User: What surface of this gammaproteobacterial L,D-transpeptidase does the nanobody cover?

Target: MPPAFARRCGRGLAPGAAWAPAVALCGALLLAPGQTAAAETWLLIDTGERVLQVMDGERAVHRFENIAIGRGGAASRRARGDTQTPLGTFRISSIREETRYHRFFGINYPALDDALRAHASGKIDDAELAAIRRAHELGREPPASTPLGGNIGIHGLGAGDPRVHEDFNWTDGCIALTNEQVDELSQWVRPRMIVVIR

Starting nanobody: QVQLQESGGGLVQPGGSLRLSCAASGSISSFYYMGWYRQDPGKGRELVALIFPDGQTGYAGSVKGRFTISRDNAKNTVYLEMSSLKPEDTAVYYCNAFRYDGDGIAESFWGQGTQVTVSS

Predicted complex (target, then binder):
């Protein structure tokens, strides 16, 4: 869209001239729907239905079925080593290509509310809470070394067996898609994109 | 390189039982999962059962309730106990183990297979 159009800077076009609205097709606004949608979209992961949806507002604009989650299921109070996928609201904190998982979209788990609850119950100490809080303040991925764990994300299979993925939740807590699905998802994923896991 | 050796296959009548063993040449604690697959001639390998290091298991629907996968870390061995065997369980059974090495590269190891034949 235009602009700018070459706009009228320096041009003496009179209203009655046959100023074509050619509008400008230059740069113009043939906004591809995808560009606008990508800027506004967020991810909804339904762990019970095993579905990941790309959302624009309340409308699903794409759907990935048969995702896998952690072997321990989904939980709002997961800890390092329990193989559970964390429920909650997160943001994309890293976008990587990896030989292990094909692609990896990290999320900022633990969220601050995870950390506050864990601190209140004595599962993490003051220094651990402070480290998680500082990561969120700086827009960085929280440390994985606390009792809450970390390194949670959305990733492909890499060289893993698609037959295992078809039938089982098999991860240590991440959300897994097929390699083809995660390639397709990469068209929408951007830094700080909201991810809701329910 | 880890080697996997299956044993325990054979000929059995319908309704019978067999126990398959898969012995690994190294520690099975290093694998992300181990499992059993089976293959009819001319077809792809079908996943039968999986076991994870924490003892969680999974089964194909066709064998659930009849087959049990287990592991013995001290012997570096995974077992498949098969009961109520049917002619359609006839196949070559393969042990598989999967892990990532220290550089994050996927490694998948397969045994040579053991024949199970269920026939009256």
């Amino acid at each position: 869209m235009p602009p700018a159009f070459a706009r009228r800077c320096g041009r003496g076009l009179a209203p009655g001239a046959a100023w074509a609205p050619a509008v400008a097709l230059c740069g113009a606004l043939l906004l591809a729907p995808g560009q606008t949608a990508a800027a506004e979209t967020w991810l909804l992961i339904d762990t019970g239905e095993r579905v990941l949806q790309v959302m624009d507002g309340e409308r699903a604009v794409h759907r990935f079925e048969n995702i896998a989650i952690g072997r321990g299921g989904a939980a709002s109070r997961r800890a390092r080593g329990d193989t559970q996928t964390p429920l909650g609201t997160f943001r994309i904190s890293s976008i990587r290509e990896e030989t292990r998982y094909h692609r990896f979209f990290g999320i900022n788990y633990p969220a601050l509310d995870d950390a506050l609850r864990a601190h209140a119950s004595g599962k993490i100490d003051d220094a651990e809470l402070a480290a998680i809080r500082r990561a969120h303040e700086l827009g960085r991925e929280p440390p994985a070394s606390t009792p809450l764990g970390g390194n949670i994300g959305i990733h492909g299979l890499g060289a893993g067996d698609p037959r295992v993925h078809e039938d089982f939740n098999w991860t240590d807590g991440c959300i897994a898609l097929t390699n083809e699905q995660v390639d397709e998802l990469s068209q929408w994923v951007r830094p700080r994109m909201i991810v809701v896991i329910r | 390189q880890v080697q996997l050796q299956e044993s325990g296959g054979g000929l059995v009548q319908p309704g019978g039982s067999l126990r398959l063993s898969c012995a690994a040449s190294g520690s099975i604690s290093s694998f992300y999962y181990m499992g059993w697959y089976r293959q009819d001639p001319g077809k792809g390998r079908e996943l039968v059962a999986l076991i994870f290091p924490d003892g969680q298991t999974g089964y194909a629907g066709s064998v659930k309730g009849r087959f049990t996968i287990s592991r013995d870390n001290a012997k570096n061995t995974v077992y498949l106990e098969m009961s109520s065997l049917k002619p359609e369980d006839t196949a070559v059974y393969y042990c598989n183990a999967f892990r990532y090495d220290g550089d994050g590269i996927a490694e998948s190891f397969w045994g040579q297979g053991t024949q199970v034949t269920v026939s009256s």

Expert: It covers mostly loops, including the target's Arg71, Arg100, Phe168 and Trp170, plus a helical stretch bearing Arg163 and Val164. Numbering runs sequentially along each chain. All structures here are modelled, and the effects on binding are computed from them, not measured.

User: Call the best design so far the template. What does F52E/Y100W do as a first step?

Expert: The binder's Phe52, in CDR2, rests against the target's Arg71 and Trp170. Binder Tyr100, in CDR3, lies against target Arg100 and hydrogen-bonds to that residue's backbone. The pair is predicted to be severely damaging. No reliable pose emerges, and either mutation could be responsible.

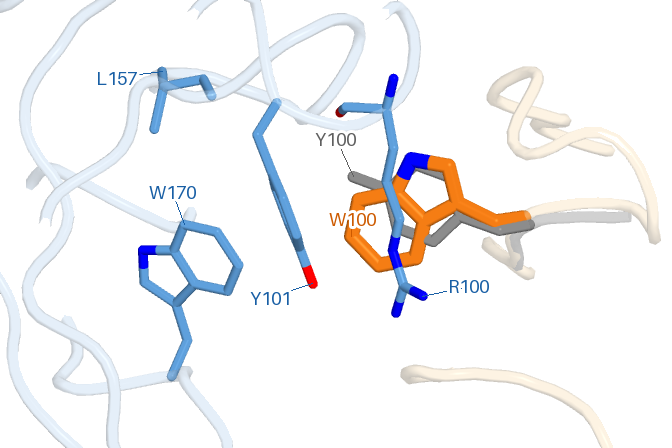
Y100W overlaid on the earlier pose near target Arg100, Tyr101, Leu157 and Trp170, with the old side chain gray, the new one orange and target residues blue. In every panel, a dashed line is a polar contact in that particular model; a bond that most other predictions lack is treated as absent in the text.

User: What about Y32W/F52M?

Expert: Tyr32, in CDR1, shares the target's Trp170 with binder Phe52. Replacing both is predicted to be very damaging. The binder has no dependable placement, perhaps because packing around Trp170 is disturbed.

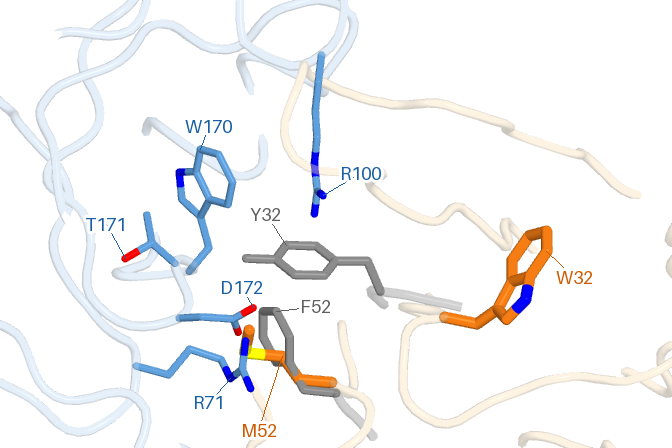
Y32W/F52M overlaid on the earlier pose, near target Arg71, Trp170 and Asp172.

User: And Y32H/L50I?

Expert: Binder Tyr32 meets target Trp170, while Leu50 in CDR2 covers the target's hydrophobic Val164 and Phe168. This step is predicted to be damaging. The pose is uncertain, so contacts cannot say whether the smaller ring or the shifted branch matters.

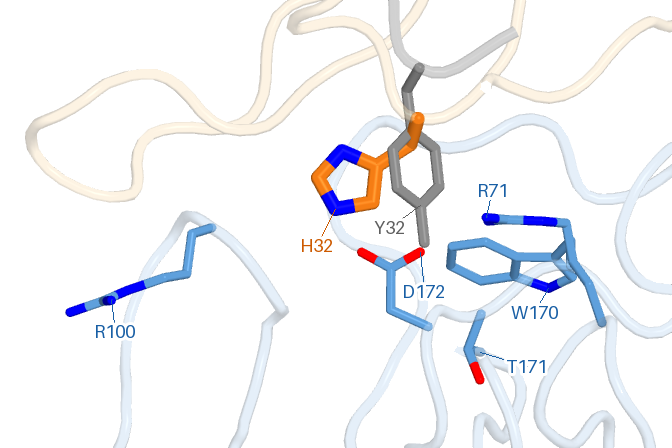
Y32H beside target Arg71, Trp170 and Asp172.

User: How does F52V/F98Y fare?

Expert: Binder Phe52 contacts target Arg71 and Trp170, and Phe98 in CDR3 lies over the target's Ala159 and Gly160. Together the mutations are predicted to be strongly damaging, leaving no trustworthy pose. Valine may be too short, though tyrosine's hydroxyl could also contribute.

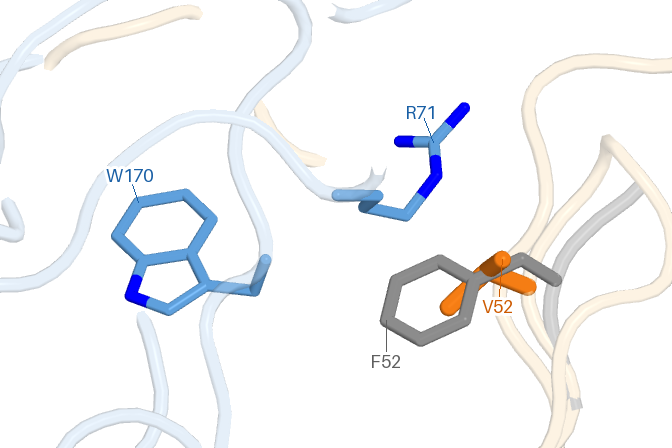
F52V overlaid on the earlier pose, with target Arg71 and Trp170.

User: What happens with Y32N/F52Y?

Expert: Both original binder rings lean on target Trp170. The combination is predicted to be badly damaging, with no settled pose. Losing the ring at 32 or adding a hydroxyl at 52 might explain it.

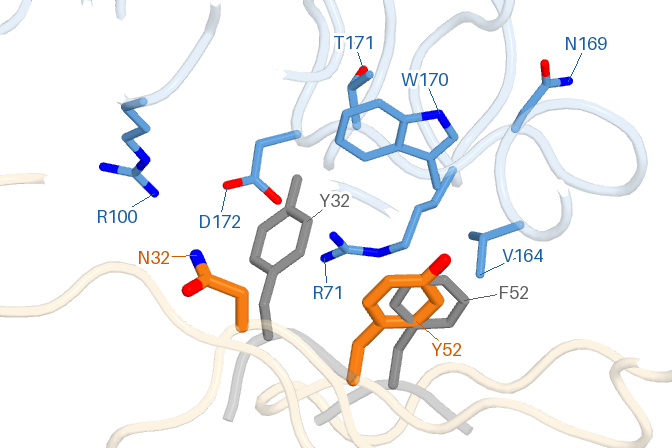
Y32N/F52Y near target Arg71, Trp170 and Asp172.

User: What does F52R do alone?

Expert: It replaces the ring against the target's Arg71 and Trp170, and is predicted to be highly damaging. No clear pose remains. Losing the ring is a likely cause, possibly compounded by a positive charge facing arginine.

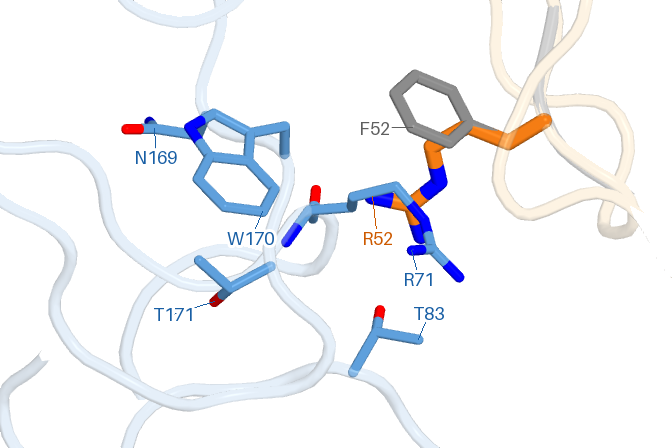
F52R overlaid on the earlier pose, near target Arg71, Thr83 and Trp170.

User: How about Y59T/Y100H?

Expert: Tyr59 in CDR2 only grazes target Phe168, while binder Tyr100 has its packing and hydrogen bond with target Arg100. This pair is predicted to be advantageous, and the variant becomes the template. Thr59 still just brushes Phe168. His100 loses the hydrogen bond but lies against both Arg100 and Tyr101 of the target. That broader packing may help, but neither mutation can be credited separately.

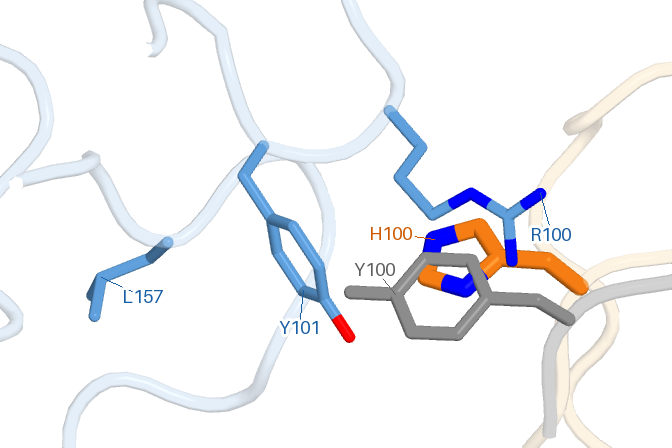
Y100H with target Arg100, Tyr101 and Leu157.

User: What comes of L50S/F98V?

Expert: Binder Leu50 covers target Val164 and Phe168, and binder Phe98 covers target Ala159 and Gly160. Shrinking both is predicted to be damaging. The nanobody sits differently, with Ser50 making no lasting contact and Val98 skimming target Leu112 and Leu116. The original placement probably relies on the hydrophobic bulk of one or both.

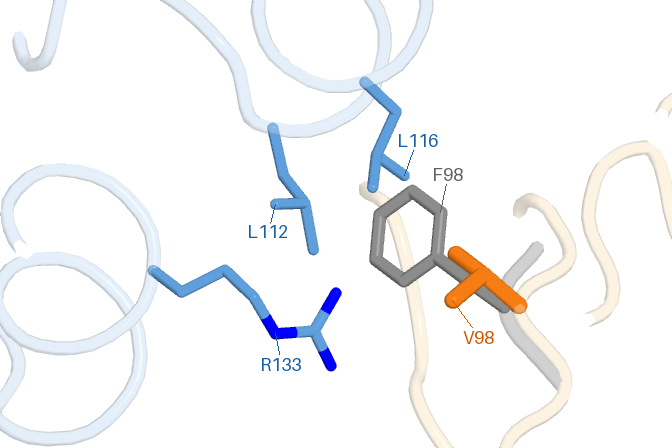
F98V near target Leu112, Leu116 and Arg133, with the previous binder overlaid on the new pose.

User: And Q56H?

Expert: In the template, Gln56 of CDR2 lies against target Arg71 and hydrogen-bonds to target Thr83. Histidine is predicted to be strongly advantageous and is carried forward. It stays against Arg71 without the Thr83 bond, while binder Tyr32 gains a hydrogen bond to target Asp172. The flat imidazole may suit arginine's planar guanidinium group, and the new bond may add to the benefit.

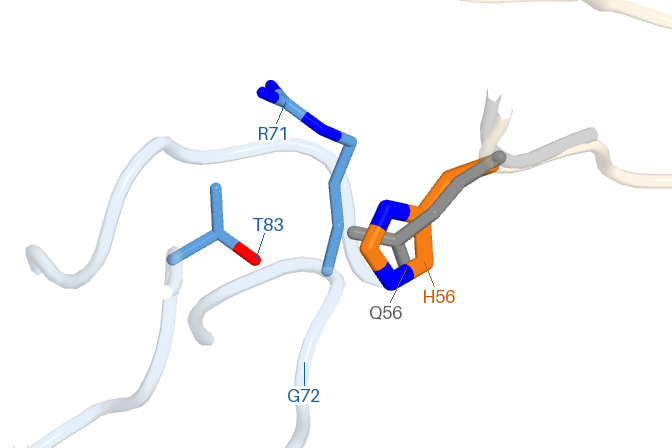
Q56H beside target Arg71, Gly72 and Thr83.

User: What is the effect of G104L?

Expert: Gly104 in CDR3 lightly touches target Thr99 and Arg100. Leucine there is predicted to be damaging. It finds no consistent partner, although binder His100 picks up packing against target Tyr101. A hydrophobic side chain with nothing to bury against may be the cost.

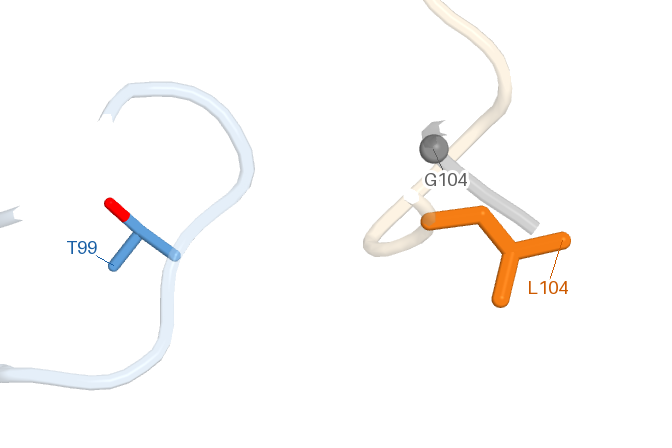
G104L near target Thr99.

User: What about F52E/G58F?

Expert: Binder Phe52 rests on target Arg71 and Trp170, and Gly58 in CDR2 just reaches target Phe168. The step is predicted to be severely damaging, and the pose is unresolved. Removing the ring at 52 is a plausible cause, though added bulk at 58 cannot be excluded.

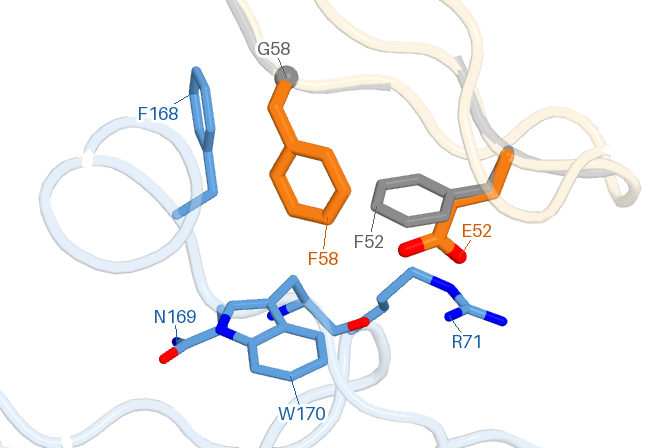
F52E/G58F overlaid on the earlier pose, near target Arg71, Phe168 and Trp170.

User: And F52M by itself?

Expert: This exchanges the ring facing target Arg71 and Trp170 for a flexible hydrophobic chain. It is predicted to be very damaging, with no reliable placement. Hydrophobicity alone seems insufficient, perhaps because these flat target groups favor an aromatic partner.

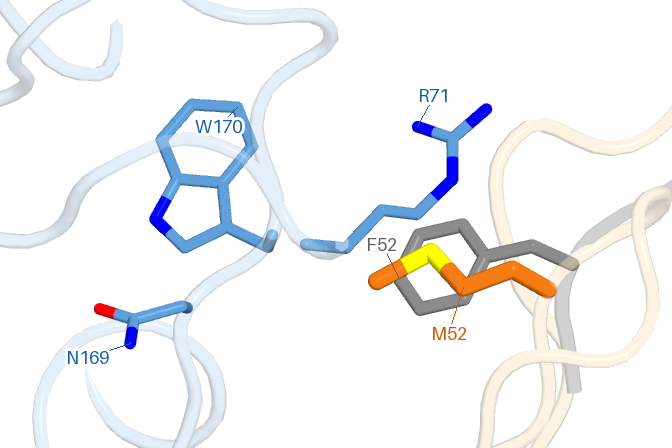
F52M with target Arg71, Asn169 and Trp170.

User: How does G104D/A106G fare?

Expert: In the template's CDR3, Gly104 brushes target Thr99 and Arg100, and Ala106 brushes target Ala159. The pair is predicted to be tolerated, making about no difference, so the template stays. Both new residues keep those faint contacts, suggesting that neither adds much to the interface.

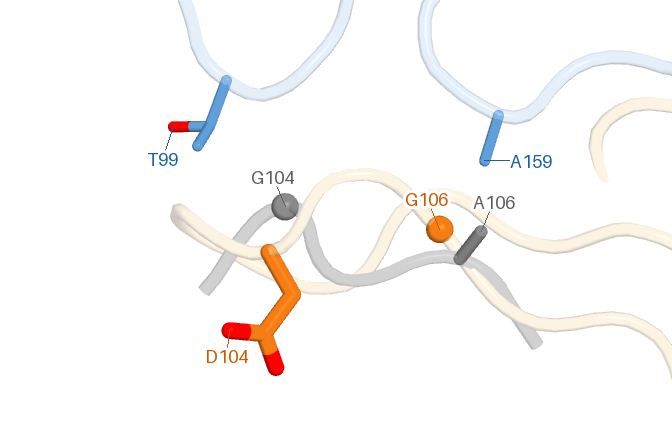
G104D/A106G near target Thr99 and Ala159.

User: What does H100Y/I105G do?

Expert: Binder His100 rests against target Arg100, while Ile105 in CDR3 has no persistent target contact. These mutations are predicted to be advantageous, and both enter the template. The restored Tyr100 meets target Arg100 and Tyr101 and hydrogen-bonds to the backbone of target Leu157. That bond may help, as may a more flexible loop. Since an earlier advantageous pair removes this same tyrosine, the better ring at 100 remains undecided.

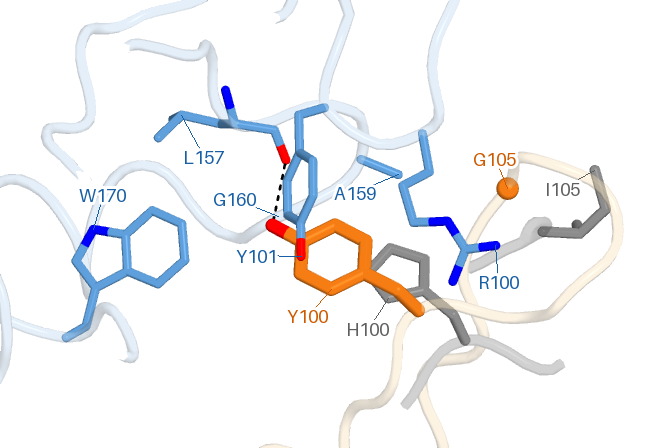
H100Y/I105G with target Arg100, Tyr101 and Leu157.

User: What about F52V alone?

Expert: It puts a short, branched side chain where binder Phe52 meets target Arg71 and Trp170. The mutation is predicted to be strongly damaging. No dependable pose results, and valine probably cannot span both partners.

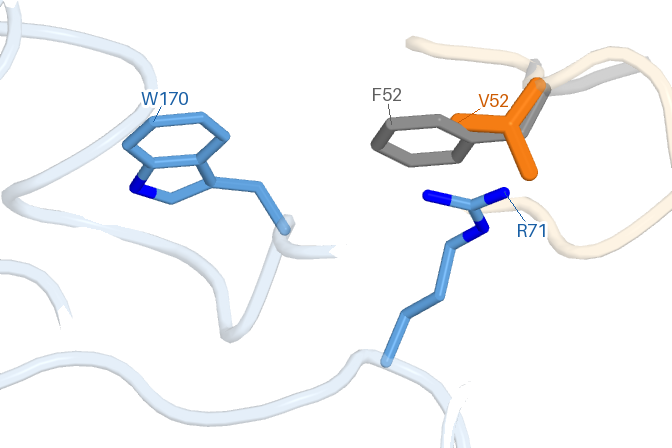
F52V overlaid on the earlier pose, beside target Arg71 and Trp170.

User: And H56E?

Expert: Binder His56 lies against target Arg71. Glutamate is predicted to be highly damaging, even though it forms a salt bridge with that arginine. The contacts do not readily explain this. Binder Asp54 already pairs with Arg71, so a second acid may crowd negative charge while giving up the ring's packing.

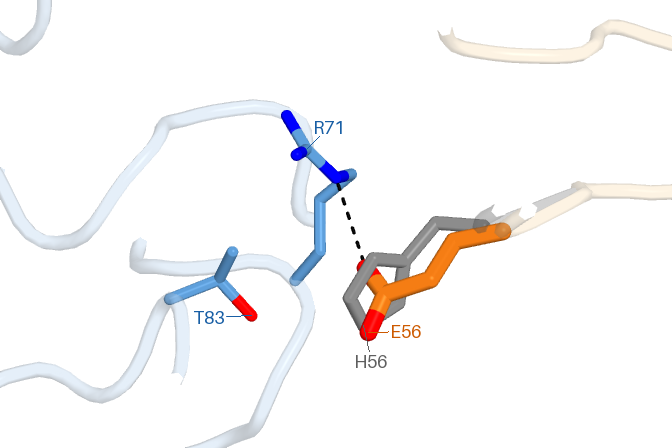
H56E near target Arg71 and Thr83, with the previous binder overlaid on the new pose.

User: Which design is best overall?

Expert: It is the template carrying Q56H/Y59T/I105G, with Tyr100 back as at the start. Together these mutations are predicted to be strongly advantageous over the starting nanobody, and the interface is modelled with confidence.

Final nanobody: QVQLQESGGGLVQPGGSLRLSCAASGSISSFYYMGWYRQDPGKGRELVALIFPDGHTGTAGSVKGRFTISRDNAKNTVYLEMSSLKPEDTAVYYCNAFRYDGDGGAESFWGQGTQVTVSS

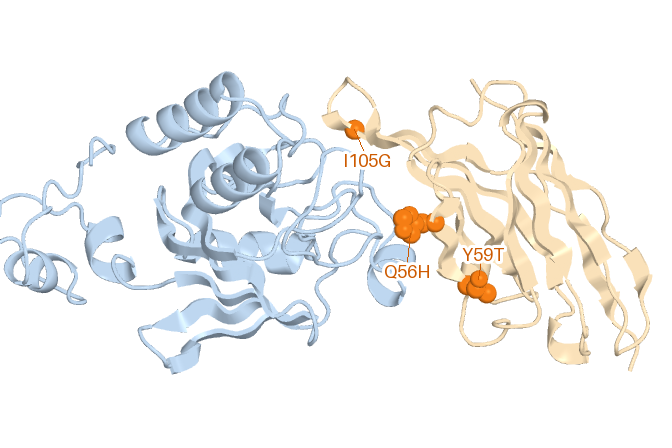
The final complex, with the target pale blue, the binder pale orange and side chains that differ from the start as orange spheres.

User: What does this target want from a binder?

Expert: The predictions favor rings around the target's Arg71 and Trp170. Binder position 52 most clearly needs phenylalanine, and histidine at 56 is preferred to glutamine or glutamate. In the final model, binder Asp54 forms a salt bridge with Arg71, while binder Tyr32 lies against target Trp170 and Asp172 and hydrogen-bonds to the Trp170 backbone.

They also favor keeping hydrophobic cover, with binder Leu50 over target Val164 and Phe168 and binder Phe98 over target Ala159 and Gly160, plus tyrosine or histidine at 100 beside target Arg100 and Tyr101. The evidence for these positions, and for 32, comes only from paired mutations. Binder Tyr33, Tyr37, Arg45 and Leu47 contact the target between Asp161 and Phe168 but, like Asp54, are never varied.

The predictions argue against replacing Phe52, shrinking 50 and 98 together, placing leucine at 104, or putting glutamate at 56, however attractive its salt bridge looks.